# Substitutions in an antibody Fv against a tail protein

Our target was a tail protein from Pseudomonadota.

Target sequence: MASTYITATGDALDLICLRAYGVQAGAVAQVLEANPEIADIAHRLPAGVEIILPDLAVQDQARQPVRLWD

Starting Fv, numbered sequentially along each chain: VH: EVQLVESGGGLVKPGGSLRLSCAASGFTFSDHWMHWVRQTPEKRLEWVATINKDGNDPYFPDSVKGRFTISRDNAKNSLYLQMNSLRAEDTAVYYCARQAASSSSEFGLYIDVWGQGTTVTVSS VL: DIVMTQTPLSLSVTPGQPASISCKSSQRLTLRKRYTLLNWYLQKPGQSPQLLIYYASNRASGVPDRFSGSGSGTDFTLKISRVEAEDVGVYYCMQTWNYPRTFGGGTKVEIK

Folding the sequences together gives this model.
């Protein structure tokens, strides 16, 4: 099931994705595909924008070498 | 024709409660975020509540948080504002307000339609 | 909170003459060229507010082209190129960058 995030002032989509999915290749692109209207402002969002967070199945743990020992 | 019609205003004593209703017609109600905005006797406009399309994420300014509740019934095309613990400073005309729908090419983050307003007077 | 300051508080205009209304915000409202989160409303006597301009410069449907909006950053202007009797009322600016959503104090436009 997709989920919804309501932005706070100054949110950046890459950080939203990091909090929601962890390190995940292609997460920002997939979220932009689900939310095409925010593409121009994804780096700095106003408060109160609904962001659809689609189900992304896999976190890419191989790109976080510090986390690999955990 | 797009219409928003508020009802439920009246005179109430401080500490009392009122429930406002807004009947929507002429558009797909469930496609729009909805708001309540009030106009004080001094003619200032103040935002007082927001609710998303599904009714799940209400939002309020600190001045009314904890006292006001917003809800919607998409099957009845209706928006509601429950006002508790009313104070004299809550005296205002209350407007039901529709947020513009977002499209694939442009997000809507502005009010595009206002209702007719209903008057709430909180007085001893 | 973002404070929205409108000037003048009131304006008397001879019919057919231009009018200009200023709105200044305490914080920047411009994200991108087309997304300046500043909107303008007119409340005619005895009526509810109606949308005139969204995102600083876009006229709402049905709004005559004598209304124009401009500005970026923190300084915004609404112009009426030739004021008509039906343009009388109170004009408000509103920001949607942050919570709480806030309005300017209003500018009353009258015909003299």
């Amino acid at each position: 099931m997709a989920s919804t995030y309501i932005t706070a002032t100054g949110d950046a989509l890459d950080l939203i994705c990091l909090r929601a999915y962890g390190v995940q290749a292609g997460a920002v692109a997939q979220v932009l595909e689900a939310n095409p209207e925010i593409a121009d402002i994804a780096h700095r969002l106003p408060a109160g924008v609904e962001i659809i967070l689609p189900d992304l199945a896999v976190q890419d743990q191989a790109r976080q070498p510090v986390r690999l020992w955990d | 024709e797009v219409q928003l019609v508020e009802s439920g205003g009246g005179l109430v004593k401080p500490g009392g409660s009122l429930r406002l209703s807004c009947a929507a017609s002429g558009f797909t109600f469930s496609d729009h975020w909805m708001h309540w905005v009030r106009q004080t006797p001094e003619k200032r406009l103040e935002w007082v509540a927001t609710i998303n399309k599904d009714g799940n994420d209400p939002y309020f300014p600190d001045s009314v948080k904890g006292r006001f509740t917003i809800s919607r019934d998409n099957a009845k095309n209706s928006l509601y504002l429950q006002m508790n613990s009313l104070r004299a400073e809550d005296t205002a005309v209350y407007y039901c307000a529709r947020q513009a729908a977002s499209s694939s090419s442009e997000f809507g983050l502005y009010i595009d339609v206002w209702g007719q307003g209903t008057t709430v007077t909180v007085s001893s | 909170d973002i404070v929205m300051t409108q000037t003048p508080l009131s304006l008397s205009v001879t019919p057919g003459q231009p009018a200009s209304i200023s709105c200044k915000s305490s914080q920047r409202l411009t994200l991108r060229k087309r997304y300046t989160l500043l909107n303008w409303y007119l409340q005619k006597p005895g009526q509810s507010p109606q949308l005139l301009i969204y995102y600083a410069s876009n006229r709402a449907s049905g709004v005559p082209d004598r209304f124009s909006g401009s500005g970026s950053g923190t300084d915004f202007t609404l112009k009426i190129s030739r004021v008509e009797a039906e343009d009388v009322g109170v004009y408000y600016c509103m920001q949607t960058w942050n919570y709480p959503r806030t309005f300017g104090g209003g500018t009353k436009v009258e015909i003299k």

Every structure and binding effect here came from computation rather than measurement.

## 1. Light Leu37→Arg

The light Leu37→Arg variant was expected to show weaker binding than the reference, our best design so far, which here was the starting Fv. This put a positive charge at a hydrophobic position in CDR-L1. Neither design could be placed reliably on the target, so no contact explained the loss.

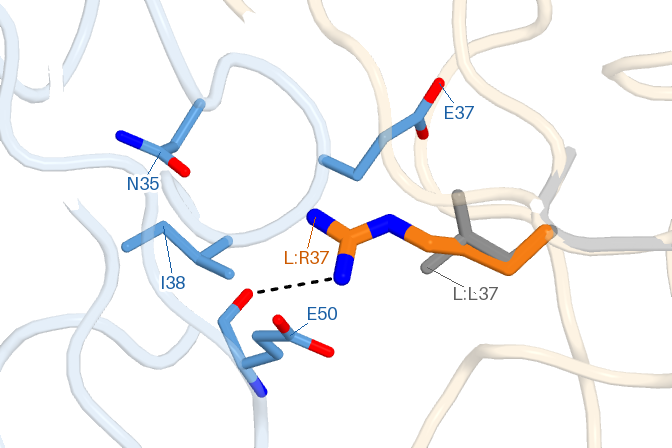
Light Leu37→Arg near target Asn35, Glu37, Ile38 and Glu50, with the old binder laid onto the new pose, the old side chain gray, the new one orange and target residues blue. These views use one predicted model apiece and draw its polar contacts as dashes; the description keeps to bonds found in a majority of the models.

## 2. Light Leu31→Ile/Arg101→Gln

With light Leu31→Ile/Arg101→Gln, the predicted affinity fell. One substitution moved a side-chain branch in CDR-L1, and the other removed a charge from CDR-L3. The pose remained uncertain, and we could not separate their effects.

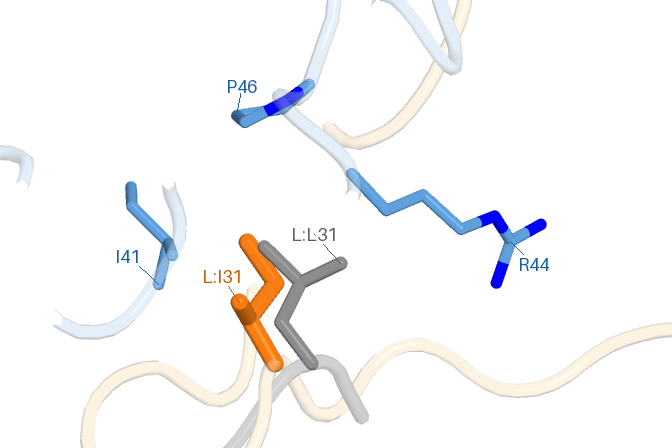
Light Leu31→Ile with target Ile41, Arg44 and Pro46.

## 3. Light Arg101→Pro

Light Arg101→Pro, when placed in the reference, shifted modelled binding unfavorably. Proline restricts the backbone and lacks arginine's hydrogen-bond donors. Either difference might have mattered in CDR-L3, but we had no dependable pose to consult.

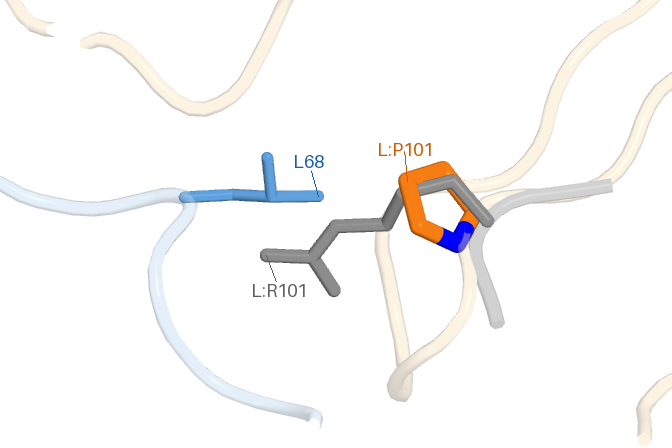
Light Arg101→Pro near target Leu68, with the old binder laid onto the new pose.

## 4. Heavy Trp33→Asn

By the model's reckoning, heavy Trp33→Asn gave a weaker binder than the reference. CDR-H1 traded a broad aromatic ring for a small amide, perhaps giving up packing surface, although the contacts were unresolved in both designs.

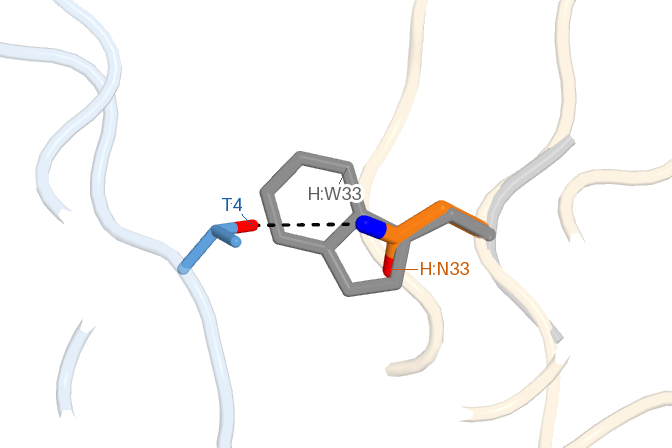
Heavy Trp33→Asn near target Thr4, with the old binder superimposed on the new pose.

## 5. Light Arg34→Ser

Next came light Arg34→Ser, which was computed to bind more weakly. Serine offered CDR-L1 neither the reach nor the charge of arginine, but without a settled pose we could name no lost partner. The starting Fv remained the reference.

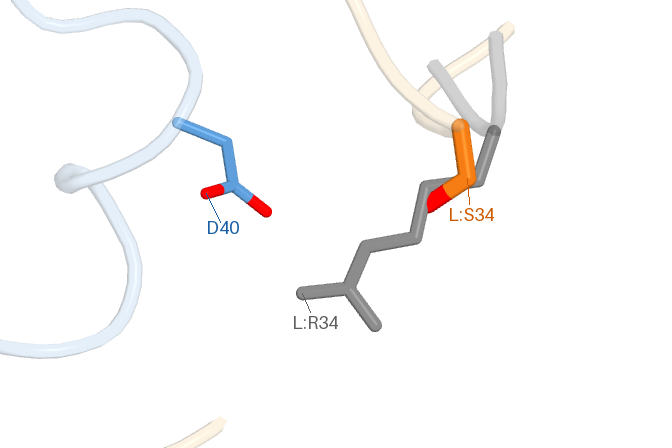
Light Arg34→Ser beside target Asp40.

## 6. Light Asn98→Asp/Tyr99→Phe

On this prediction, light Asn98→Asp/Tyr99→Phe made binding stronger, and the design became the reference. Now we had a credible pose. In CDR-L3, Asp98 hydrogen-bonded to and rested against target loop residue Thr9, while Phe99 lay against target Ala47 and Gly48. A carboxylate accepts hydrogen bonds well, and small residues let a ring approach closely, so either substitution could have helped.

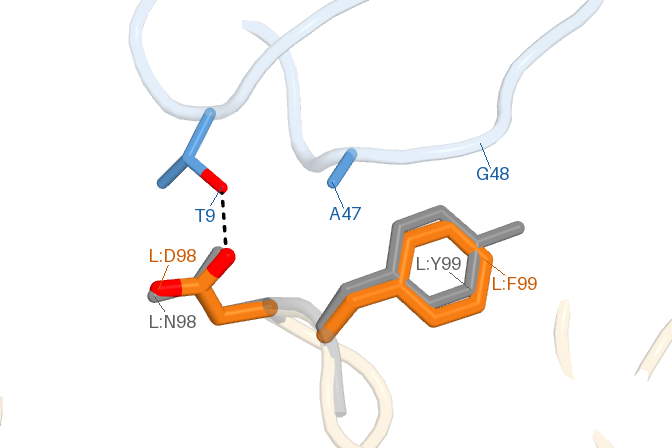
Light Asn98→Asp/Tyr99→Phe with target Thr9, Ala47 and Gly48.

## 7. Heavy Lys53→Asn

The heavy Lys53→Asn variant was expected to bind more weakly than this new reference. Lys53, in CDR-H2, had formed a salt bridge with Glu50 on a target strand. With neutral asparagine the pose became uncertain, suggesting that the charge pair helped anchor the heavy chain.

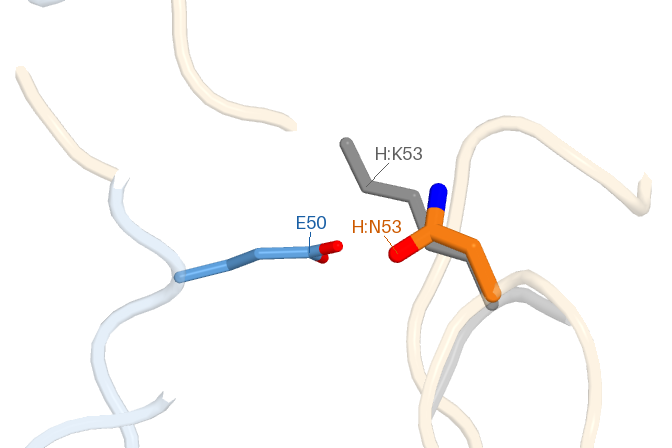
Heavy Lys53→Asn beside target Glu50.

## 8. Heavy Tyr59→Leu/light Tyr35→Glu

With heavy Tyr59→Leu/light Tyr35→Glu, the computed affinity fell sharply, and no reliable pose remained. Heavy Tyr59, in CDR-H2, had only grazed target Ile6, whereas light Tyr35, in CDR-L1, had leaned on target Asp40 and Ile41. Glutamate may have sacrificed that packing and repelled Asp40, though we could not blame it alone.

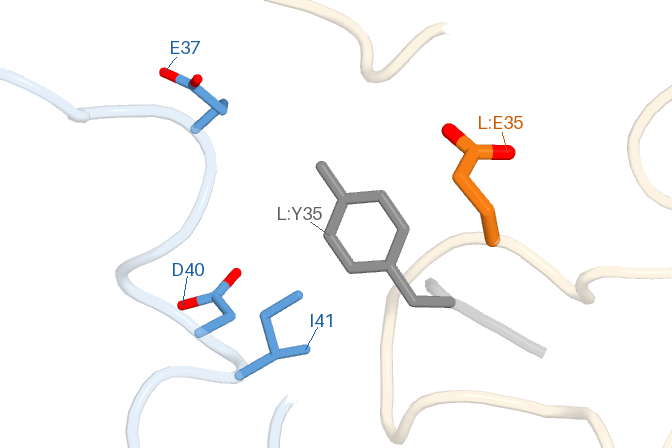
Light Tyr35→Glu with target Glu37, Asp40 and Ile41.

## 9. Light Leu31→Asp

Placed in the reference, light Leu31→Asp shifted predicted binding favorably and was carried forward. Leucine had nestled against target Ile41 and Pro46, while aspartate merely brushed target His43 and Arg44. Attraction to that arginine was possible, but such faint contacts did not really explain the gain.

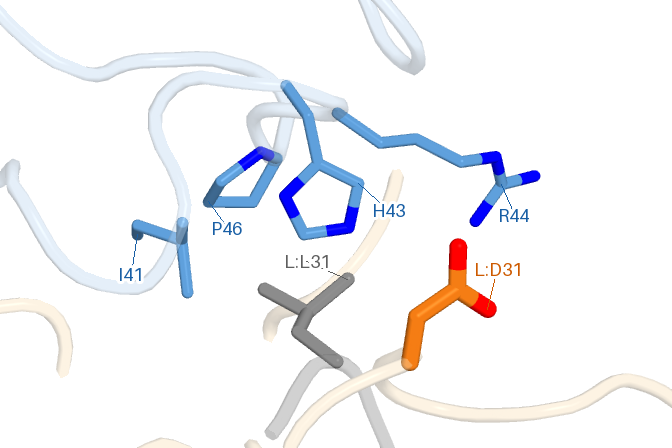
Light Leu31→Asp with target Ile41, His43, Arg44 and Pro46.

## 10. Light Tyr35→Arg

The model rated light Tyr35→Arg a weaker binder than the reference. Tyrosine's contact with target Ile41 gave way to a salt bridge with target Asp40, and heavy Phe107 picked up target Ile38 and Val49. Apparently those additions did not compensate for losing the ring against a hydrophobic side chain.

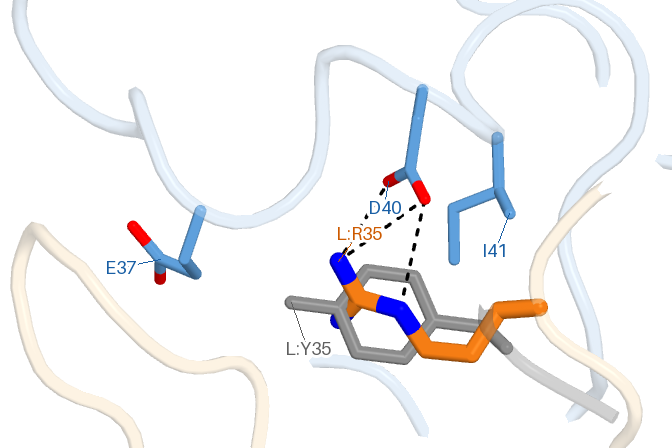
Light Tyr35→Arg with target Glu37, Asp40 and Ile41.

## 11. Heavy Leu109→Asp

Heavy Leu109→Asp was evaluated next and was predicted to bind far more weakly. This CDR-H3 leucine had sat against target Pro46, and the variant had no trustworthy pose. Proline's nonpolar ring probably offered a carboxylate nothing in return for shedding its water.

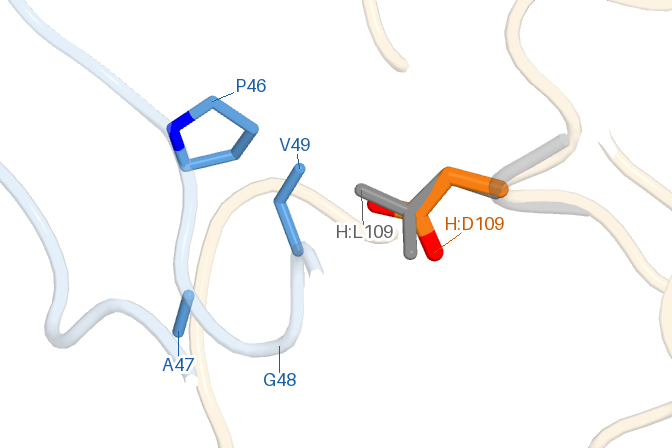
Heavy Leu109→Asp near target Pro46, Ala47, Gly48 and Val49, with the variant laid onto the earlier pose.

## 12. Light Asp98→Leu

According to the prediction, light Asp98→Leu made binding much weaker. Notice that leucine still touched target Thr9 but could not keep aspartate's hydrogen bond. This suggested that the threonine needed a polar partner, and that filling the space was insufficient.

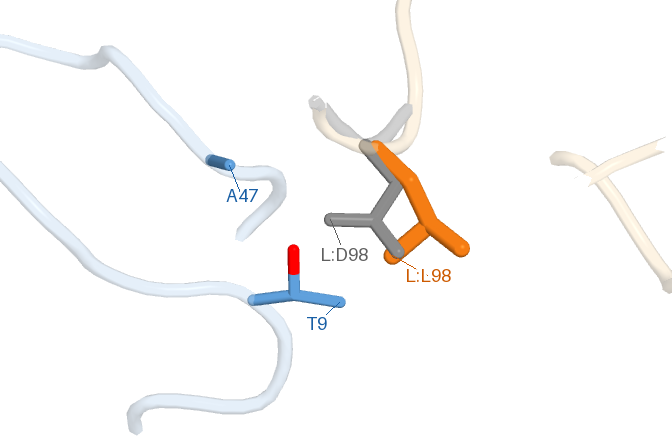
Light Asp98→Leu with target Thr9 and Ala47.

## 13. Heavy Lys53→Asp/light Arg101→Ser

The heavy Lys53→Asp/light Arg101→Ser variant was expected to show far weaker binding. The lysine had packed and formed a salt bridge with target Glu50, and the arginine had hydrogen-bonded to the backbone of target Ala47. The new pose was unresolved. Aspartate may have repelled Glu50 and serine may have fallen short of the backbone, but their effects were inseparable.

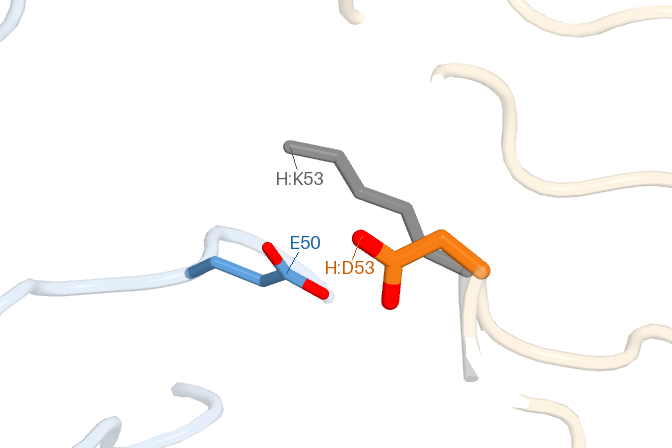
Heavy Lys53→Asp beside target Glu50, with the variant superimposed on the earlier pose.

## 14. Heavy Phe107→Ile

With heavy Phe107→Ile, the modelled affinity rose, giving us a new reference. In CDR-H3, phenylalanine had contacted target Glu37 and Ile41. Isoleucine kept those partners and added target Ile38, so a compact aliphatic side chain may have fitted this short helix and its adjoining loop better than a flat ring.

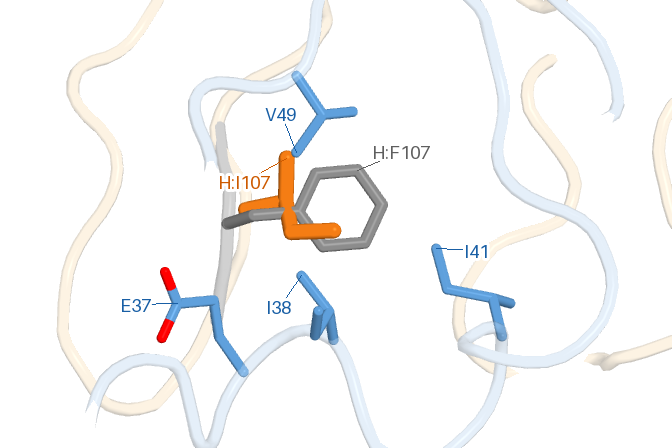
Heavy Phe107→Ile with target Glu37, Ile38, Ile41 and Val49.

## 15. Light Asp31→Leu/Arg32→Ser/Leu37→Phe

Light Asp31→Leu/Arg32→Ser/Leu37→Phe, introduced into the reference, shifted computed binding favorably, and all three were kept. Asp31 had lacked a steady partner by then, and the restored leucine lay against target Arg44. Arg32 had touched target Ile41 and hydrogen-bonded to the backbone of target Asp40, whereas serine both bonded to and packed against Asp40. Phe37, like the leucine before it, met target Pro46.

The neighbors changed too. Light Arg34 gained a hydrogen bond to the backbone of target Glu37, and both it and light Tyr35 settled against target Asp40, while heavy Ile107 lost target Ile38. CDR-L1 may have seated better as a whole, but no single substitution could take the credit.

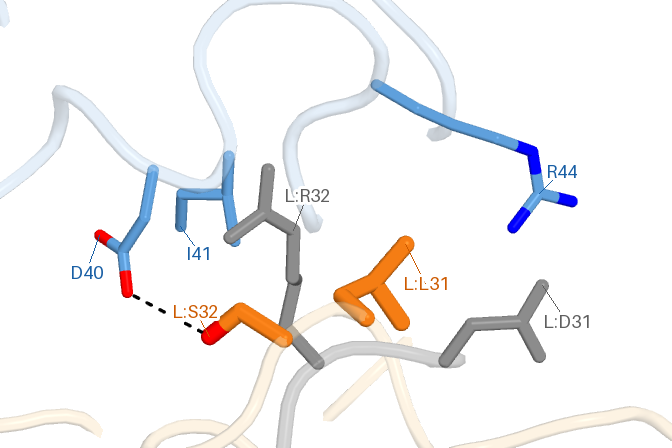
Light Asp31→Leu/Arg32→Ser with target Asp40, Ile41 and Arg44.

## 16. Light Arg34→Lys/Tyr35→Ser

By the model's estimate, light Arg34→Lys/Tyr35→Ser was a weaker binder than the reference. Lysine preserved the salt bridge to target Asp40, but both positions lost their packing there and their hydrogen bonds to the backbone of target Glu37. Ser35 scarcely reached target Ile41, and light Ser32 also let go of Asp40. Charge alone seemed unable to sustain this network.

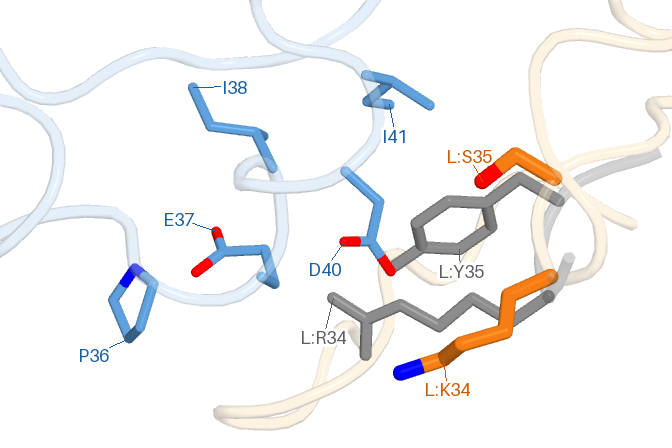
Light Arg34→Lys/Tyr35→Ser with target Pro36, Glu37, Ile38, Asp40 and Ile41.

## 17. Heavy Ile107→Leu

On this prediction, heavy Ile107→Leu left binding about the same, so isoleucine stayed. In the current reference it rested on target Glu37 and Val49, and leucine did likewise. The site appeared indifferent to where the side chain branched.

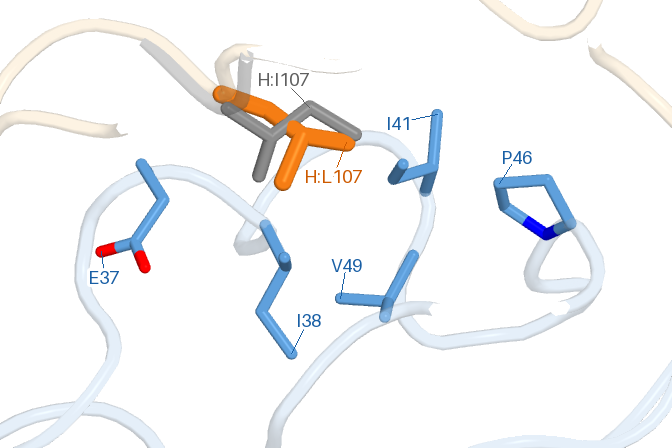
Heavy Ile107→Leu with target Glu37, Ile38, Ile41, Pro46 and Val49.

## What the predictions favored

Design 15 was the best overall, with a confidently modelled interface and far better predicted binding than the start. It carried heavy Phe107→Ile and light Arg32→Ser/Leu37→Phe/Asn98→Asp/Tyr99→Phe.

Its sequence: VH: EVQLVESGGGLVKPGGSLRLSCAASGFTFSDHWMHWVRQTPEKRLEWVATINKDGNDPYFPDSVKGRFTISRDNAKNSLYLQMNSLRAEDTAVYYCARQAASSSSEIGLYIDVWGQGTTVTVSS VL: DIVMTQTPLSLSVTPGQPASISCKSSQRLTLSKRYTFLNWYLQKPGQSPQLLIYYASNRASGVPDRFSGSGSGTDFTLKISRVEAEDVGVYYCMQTWDFPRTFGGGTKVEIK

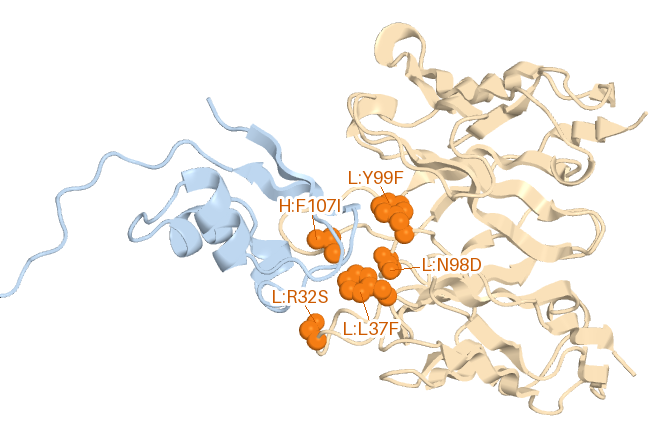
The final complex, with the target pale blue, the binder pale orange and side chains that differ from the start as orange spheres.

So what did this target want? On the heavy chain, the predictions favored a positive Lys53 opposite target Glu50, a hydrophobic Leu109 on target Pro46, and isoleucine or leucine at 107 against target Glu37 and Val49. They also preferred a large Trp33, which spanned target Ile6, Gly48 and Glu50 and hydrogen-bonded to that glutamate.

In light CDR-L3, they favored hydrogen bonds from Asp98 to target Thr9 and from Arg101 to the backbone of target Ala47, with Phe99 packing alongside. Light Trp97 covered target Thr9, Gly10 and Arg44 through Pro46, but was never varied. In CDR-L1, the favored combination gathered a small polar Ser32, a charged Arg34 and an aromatic Tyr35 around target Asp40, with hydrophobic Phe37 on target Pro46. The preference at light 31 remained ambiguous.

The predictions argued against placing charge at heavy 109 or at light 35 or 37, removing the positive charge at heavy 53, shrinking heavy Trp33, and giving up the hydrogen-bonding side chains at light 98 and 101.